# Mutating a minibinder against a HipA-like C-terminal domain-containing protein

Target, a HipA-like C-terminal domain-containing protein: MDQFGNYIIIPQNDLFRELPQNEDVTMRMAKKYGLDVPFHGMVYAKDGSLSYFIKRFDRYGKGKKIVTEDFAQLTGNTRDTKYRFTIEKIVNVMDEFCTFPAIEKADFFKRVLFCFITGNEDMYLKNFSLITKGGKTTLTPVYDFLNSSIAFKNPEEEMALTLNEKKSNFKKADFINYYAKERLGLSDKTVDSILANMIKCLPEWKELIEISFCPMT

Starting binder: QELSDEEFEELVELLADDVSDVQESFGADDDDEDLTFRVEYDDRDFLIYAVGGELTIYELDEDEQ

Predicted structure:
């Protein structure tokens, strides 16, 4: 596999023509929410073909991923049981390897919640990686929240409907609140702050969705 | 929306290296490949035309809202 310097390029294809727009808007929403997201965007070639690009973060010295692909391969066919089992492993990895586990656990909860509200419920597993930089071990920046196929047919409408549905069902996500407090050990104040911040982002996220799928002129 | 001369120059310095790196990663070995970038920086949207080694930068307002 040829290295593409400091960037990862994801071209559109005939099956998923709006894949670049979907990835870009999702990362912009995550950045607006306060997650650490690398520089990214879209690029049109002269023939009108579109690609997504994102800056690599794995180029820091000997920085290594500790846990990534094993969790991304989990399909969640028994979601509640597999969700709890996977989360226990993630918690143990953060406790064992992160320099400041409490900080990383709060950030991880933001990622879990973001994936829930945007309808990408297992993507935090795919994005779970650790990096060591400057003697500190932390979660990597977020780099791939794109979920599979369904959003690609009517992405603007589907993303807007998903946000409204998840917002209205938010209290039914009691497992997420239990997880934050009981498994991650987050205080009520921290959980409430993270949830309040997400609610404030919803109108801005709806605007981002509209902008990201408008034709370029 | 127009950029101040200082904002424009700052964005050019910031983006030119990244644009060049993306062009190389895109596999554009011919230097005359015209590319149009759409990026967000500091919560603002930009269109960047990379033509003939020159960058032209436009800020997008609430475009098509």
């Amino acid at each position: 596999m040829d290295q593409f310097g400091n960037y990862i390029i994801i071209p559109q294809n005939d099956l998923f023509r709006e894949l670049p727009q979907n990835e870009d808007v999702t990362m912009r929403m995550a950045k607006k929410y306060g997650l650490d997201v690398p520089f990214h965007g879209m690029v049109y070639a002269k023939d009108g073909s579109l690609s997504y690009f994102i800056k690599r973060f794995d180029r820091y010295g000997k920085g290594k991923k500790i846990v990534t692909e094993d969790f991304a391969q989990l399909t969640g066919n028994t979601r509640d049981t597999k969700y709890r089992f996977t989360i226990e492993k993630i918690v143990n990895v953060m406790d064992e390897f992160c320099t400041f586990p409490a900080i990383e656990k709060a950030d991880f909860f933001k990622r879990v919640l973001f994936c829930f509200i945007t309808g990408n419920e297992d993507m935090y597993l795919k994005n779970f990686s650790l990096i060591t930089k400057g003697g500190k071990t932390t979660l990597t920046p977020v780099y791939d929240f794109l979920n599979s196929s369904i959003a690609f047919k009517n992405p603007e409408e589907e993303m807007a409907l998903t946000l409204n549905e998840k917002k209205s069902n938010f209290k039914k996500a009691d497992f997420i609140n239990y997880y934050a407090k009981e498994r991650l050990g987050l205080s009520d104040k921290t959980v409430d702050s993270i949830l309040a911040n997400m609610i404030k982002c919803l109108p801005e996220w709806k605007e981002l969705i509209e902008i990201s799928f408008c034709p370029m002129t | 929306q127009e950029l101040s001369d200082e904002e424009f120059e700052e964005l050019v310095e910031l983006l030119a290296d990244d644009v060049s790196d993306v062009q190389e990663s895109f596999g554009a070995d011919d230097d005359d490949e015209d590319l149009t970038f759409r990026v967000e920086y500091d919560d603002r949207d930009f269109l960047i035309y990379a033509v003939g080694g020159e960058l032209t930068i436009y800020e997008l307002d609430e475009d098509e809202q």

All structures and effects on binding below were computed from a model's assessment of the interface, not measured.

## F37G, V39I, E40D and D43E

In the binder's first strand, F37 touched target V43 and F53, and V39 touched target F39 and F53. Binder E40 and D43 formed salt bridges with target K31 and K32, respectively.

The mutations brought a large predicted loss, and the starting binder remained the working design. No reliable pose emerged. Glycine removes the aromatic ring and favors strands poorly, making F37G a plausible cause.

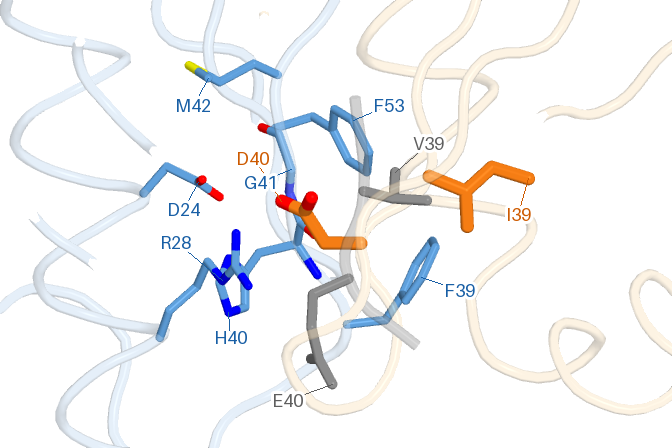
V39I and E40D laid onto the earlier pose near target R28, F39 and F53, with old side chains gray, new ones orange and target residues blue. The close-ups each come from a single predicted structure, whose polar contacts are dashed; the discussion ignores those that don't recur across predictions.

## D18V and D29G

Binder helix residue D18 lay against target Y7 and F39, with a hydrogen bond to that tyrosine and a salt bridge to target K55. Binder loop residue D29 had no steady partner.

This pair was expected to enhance affinity and entered the working design. V18 gave up the polar contacts and nestled among target Y7, F39 and F53. This aromatic patch probably suits a nonpolar side chain better than a carboxylate, although D29G may have contributed.

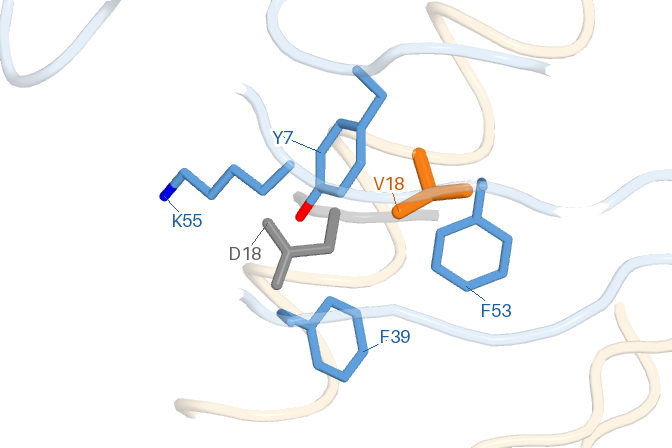
D18V beside target Y7, F39, F53 and K55.

## L15N, V22I, F26L and D63P

Along the binder's helix, L15 grazed target F39, V22 met target V43, and F26 met target A45. Binder D63 made no lasting contact.

The design came out behind in the prediction. I22 added target I9 and P63 reached target E207 and I211, but L26 lost its partner. That loss, or asparagine's poor fit to a helix, may have outweighed the additions.

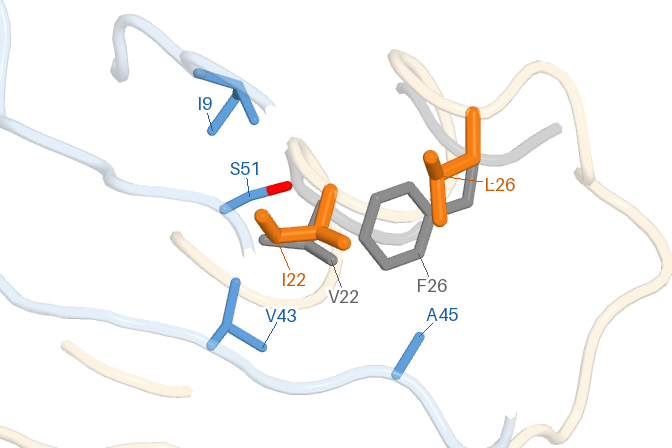
V22I and F26L near target I9, V43, A45 and S51.

## L35E and E40R

On the binder's first strand, L35 rested against target V43, while E40 touched target R28 and paired with target K31.

The mutations were predicted to destabilize the complex. The pose shifted, E35 lost contact, and R40 made a backbone hydrogen bond to target M42. Both placing a charge beside valine and reversing one beside basic residues could have been costly.

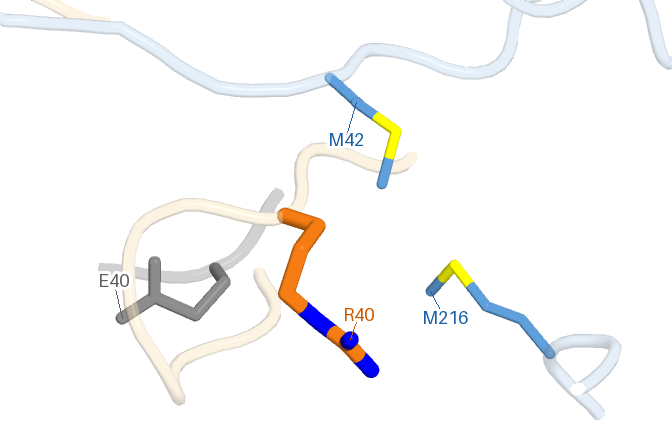
E40R near target M42 and M216, with the old binder laid onto the new pose.

## E40R and D45R

Binder E40 formed a salt bridge with target K31, as did D45, in the second strand, with target R28.

Reversing both charges was expected to reduce affinity sharply. The binder shifted, both bridges vanished, and R40 sat close to target R28. Repulsion from this positive patch was a likely reason.

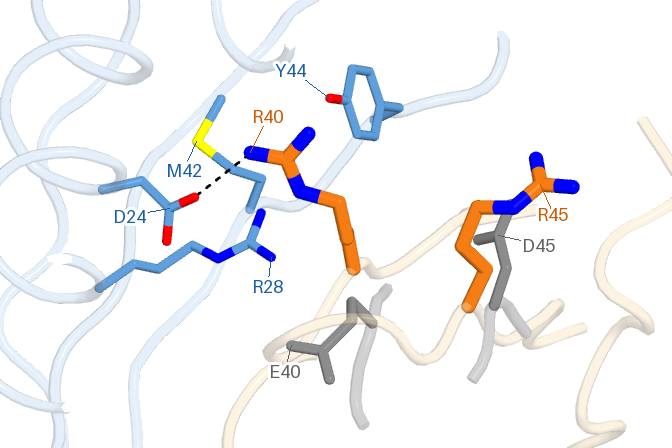
E40R and D45R near target D24, R28, M42 and Y44, with the old binder laid onto the new pose.

## V39A and E40D

Binder V39 contacted target F39 and F53, and its neighbor E40 contacted target R28 and K31.

The prediction was essentially unchanged, so neither mutation was kept. A39 reached only target F39, while D40 retained the salt bridge and added a backbone hydrogen bond to target H40. Either shorter side chains sufficed here or their effects canceled.

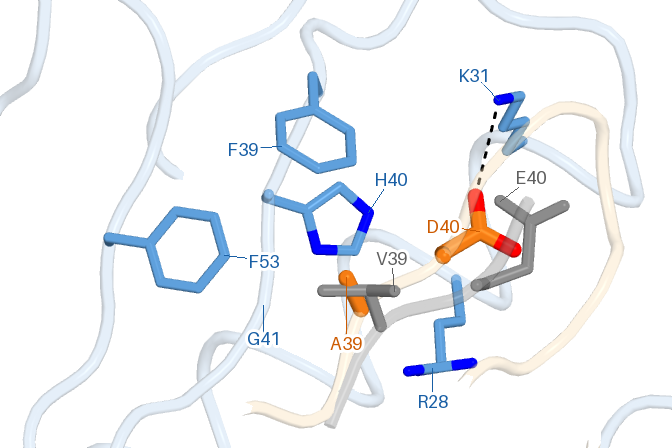
E40D and V39A near target R28, K31, F39, H40 and F53.

## L14Y and D43Q

Binder helix residue L14 leaned on target F39, and loop residue D43 paired with target K32.

This design came out level in the prediction and was set aside. Y14 kept the contact, whereas Q43 lost the salt bridge, suggesting that this bridge was dispensable.

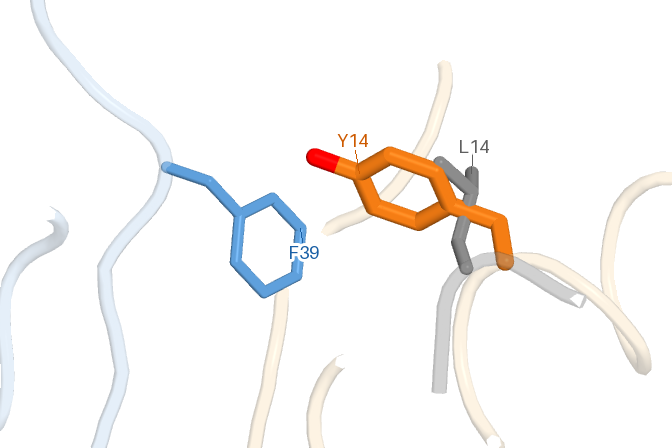
L14Y beside target F39, with the old binder laid onto the new pose.

## L11I, T36D, F37Y and E62D

Binder L11 touched target F39, T36 bonded to the backbone of target Y44, F37 lay against target V43 and F53, and E62 brushed target E207.

A large predicted loss followed. The model could not place the binder reliably, leaving no contacts to interpret. A hydroxyl in a nonpolar site or an aspartate in a strand might have been responsible.

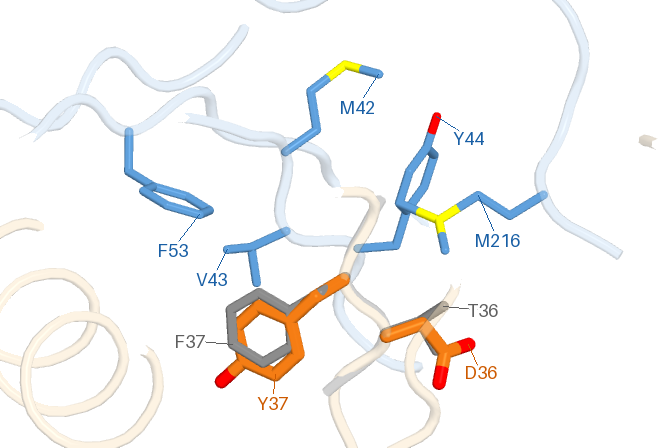
T36D and F37Y near target V43, Y44 and F53.

## L11H and D34N

In the binder, helix residue L11 met target F39, and loop residue D34 shared a backbone hydrogen bond with target K46.

The pair was predicted to destabilize the complex strongly. N34 preserved its bond, but H11 had no steady contact. Losing leucine's nonpolar surface seemed the likelier cause.

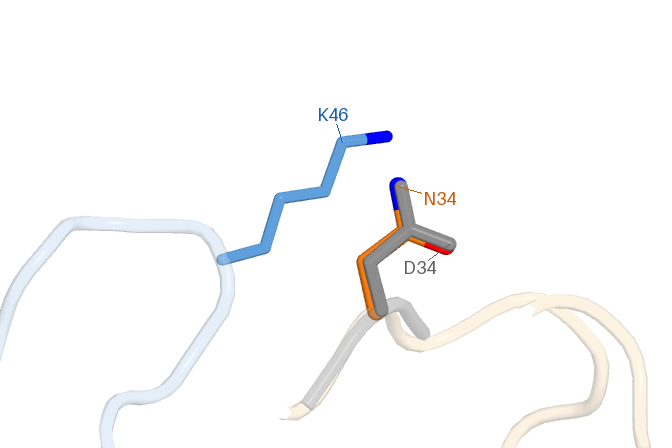
D34N beside target K46.

## L15R and E62K

Binder L15 and E62 made only glancing contact with target F39 and E207, respectively.

These mutations were expected to reduce affinity. K62 settled against target E207, but binder R15 and V18 both lacked contact with target F39. A charge at the edge of the aromatic patch may have disturbed the helix's fit.

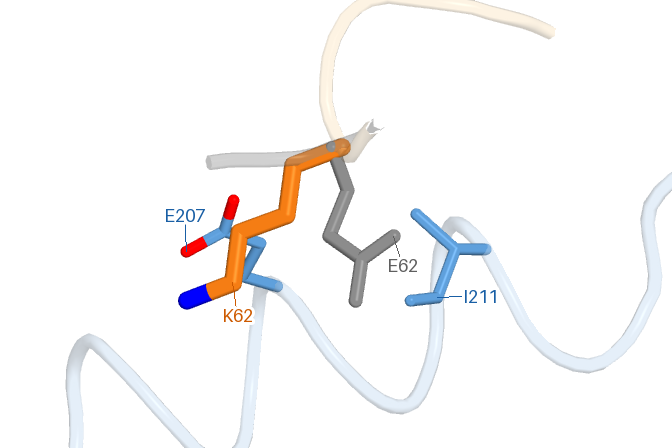
E62K near target E207 and I211.

## T36I and R38I

Binder T36 and R38 paired backbone to backbone with target Y44 and M42. The arginine also bonded to the backbone of target I211 and lay near the like charge of target R28.

Predicted affinity hardly moved, and the working design stood. Both isoleucines maintained the strand pairing, and I38 touched target Y44. The backbone apparently mattered more here than the side chains.

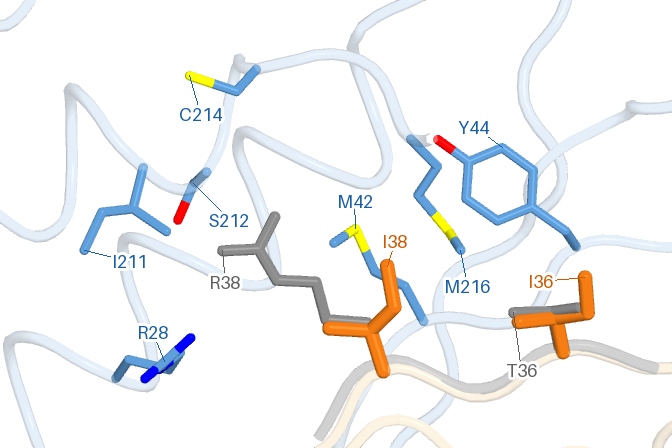
R38I and T36I near target R28, M42, Y44 and I211.

## L11W and F37M

Binder L11 sat against target F39, and binder F37 against target V43 and F53.

The design fell far behind in the prediction. W11 kept its partner, but M37 no longer reached target F53. Both replacements were hydrophobic, so shape probably mattered at one or both sites.

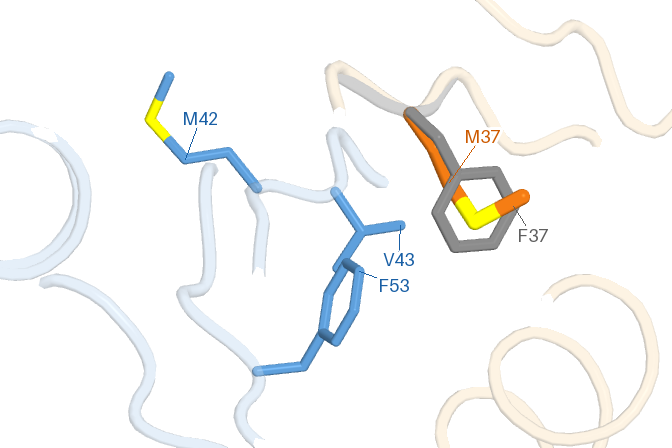
F37M near target M42, V43 and F53.

## R38I and D63L

Binder R38 hydrogen-bonded to target M42 and I211, while D63, in the binder's tail, had no steady partner.

There was no clear predicted gain or loss, and neither mutation was retained. I38 held the backbone bond to target M42 and touched target Y44, while L63 stayed free. The arginine again looked replaceable.

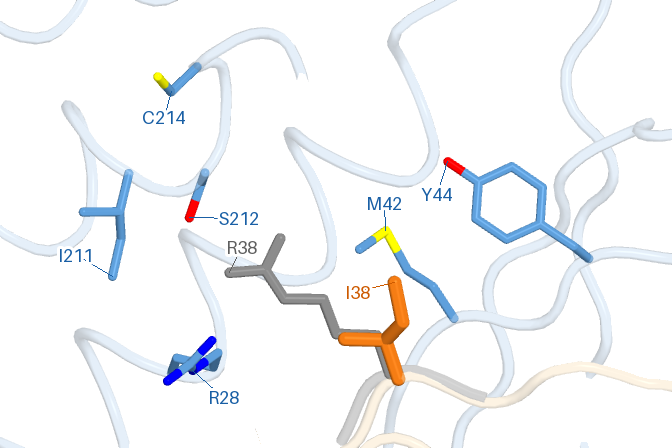
R38I near target R28, M42, Y44 and I211.

## E33L and R38P

Binder loop residue E33 touched target K46, and strand residue R38 paired with the backbone of target M42.

The result was a predicted loss. L33 lost contact, and P38 touched target M42, Y44 and M216 without the backbone bond. Proline has no amide hydrogen to donate, which probably weakened the strand pairing.

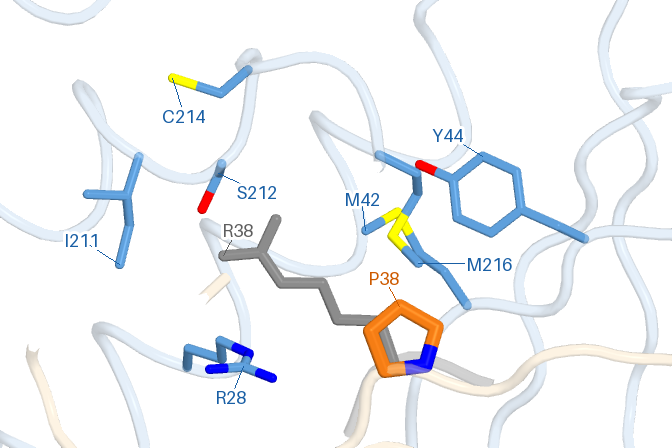
R38P near target M42, Y44 and M216.

## L11I, R38L, D45L and E62S

Binder L11 contacted target F39, R38 bonded to target M42 and I211, D45 paired with target R28, and E62 skimmed target E207.

Together the mutations were expected to reduce affinity. L38 kept the strand pairing, but I11 lost its contact and L45 could not form a salt bridge. Either loss could explain the result.

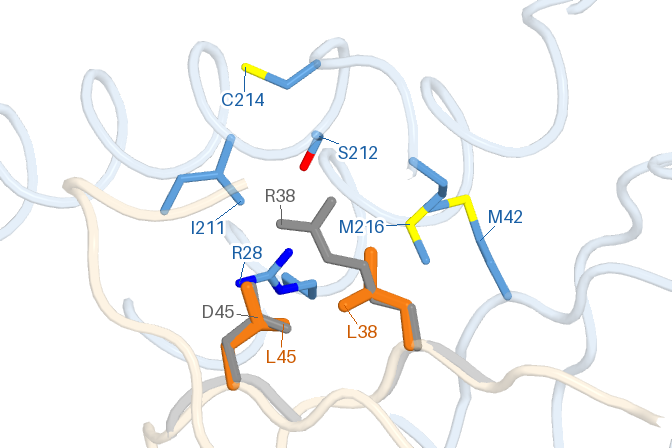
R38L and D45L near target R28, M42 and I211.

## L11Y, R38K, D45Y and E62L

The same binder residues, L11, R38, D45 and E62, started out facing target F39, M42, R28 and E207, respectively.

This combination came out behind in the prediction. K38 preserved the backbone bond, and L62 met target E207 and I211. However, Y11 had no steady partner and Y45 touched target R28 without a complementary charge, again implicating binder positions 11 and 45.

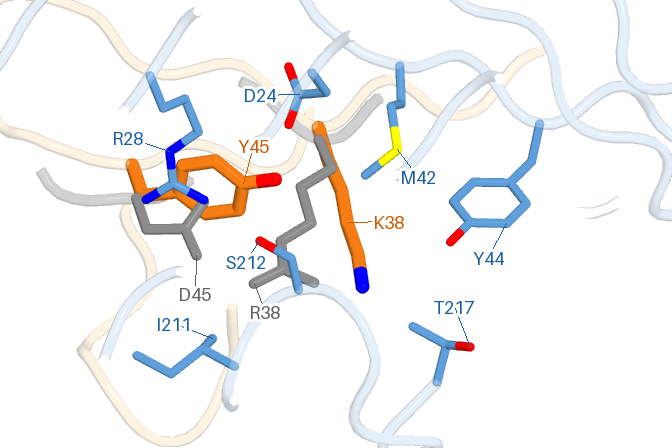
R38K and D45Y near target D24, R28, M42 and Y44.

## D34E, E40Y, E62N and D63R

Binder D34 bonded to the backbone of target K46, and E40 paired with target K31. In the binder's tail, E62 grazed target E207 and D63 was free.

Expected affinity stayed about the same, leaving the working design in place. E34 kept its bond, N62 touched target I211, and Y40 lay against target R28 and L208. These contacts may have offset the lost salt bridge.

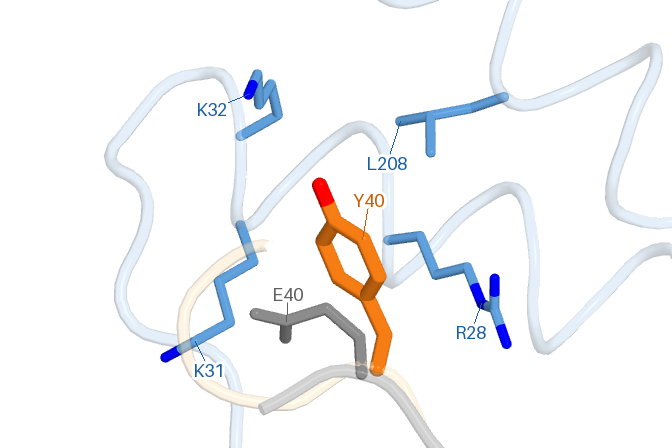
E40Y near target R28, K31, K32 and L208.

## Q23N, S25F, F26Y and R38M

On the binder's helix, Q23 had no steady contact, S25 touched target I9, and F26 touched target A45. Binder R38 bonded to target M42 and I211, close to target R28.

The mutations were predicted to stabilize the complex, and all were carried forward. F25 spanned target I9 and P11, and Y26 added a hydrogen bond to target S51. M38 retained the strand pairing without a positive charge, while N23 remained free. Since removing that charge had brought no gain in earlier designs, the aromatic mutations seemed the likelier contributors, though neither was tested alone.

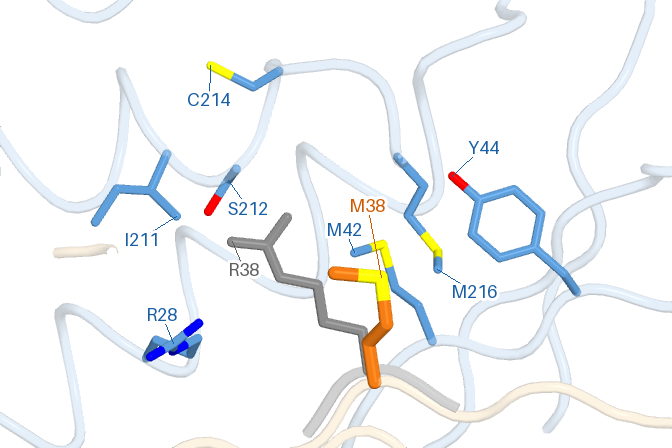
R38M near target R28, M42, Y44 and I211.

## The final design and what the predictions favor

The best design combined D18V, Q23N, S25F, F26Y, D29G and R38M. It came out far ahead of the starting binder in the prediction, with a confidently modelled interface.

Final binder: QELSDEEFEELVELLADVVSDVNEFYGAGDDDEDLTFMVEYDDRDFLIYAVGGELTIYELDEDEQ

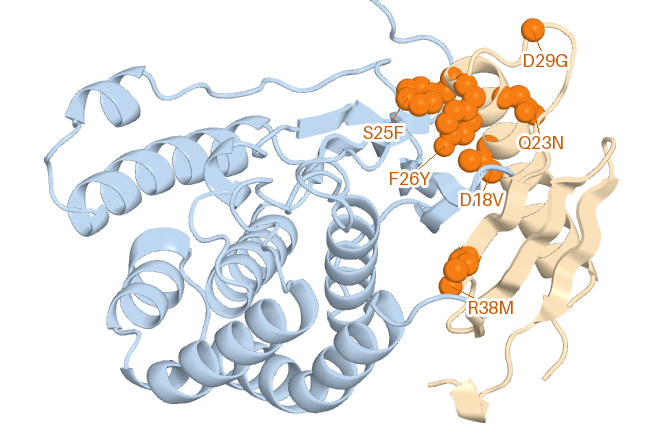
The final complex, with the target pale blue, the binder pale orange and side chains that differ from the start as orange spheres.

The predictions favored a binder helix with a largely nonpolar face: leucines at 11 and 15 near target F39, and valine at 18 against target Y7 and F53. Farther along, they favored a design with phenylalanine at 25 over target I9 and P11, and tyrosine at 26 bonding to target S51.

They also favored a binder strand paired through positions 36 and 38 with target Y44 and M42. Side chains could vary at those positions, whereas phenylalanine appeared preferred at 37, against target V43 and F53. An acid at binder position 45 suited target R28, while the salt bridges from binder positions 40 and 43 seemed less essential.

The binder changes to avoid, all inferred from combined mutations, were replacing L11 or F37, putting polar or charged residues at 15 or 35, breaking the strand with proline at 38, and pointing arginines from 40 or 45 toward the target's basic patch.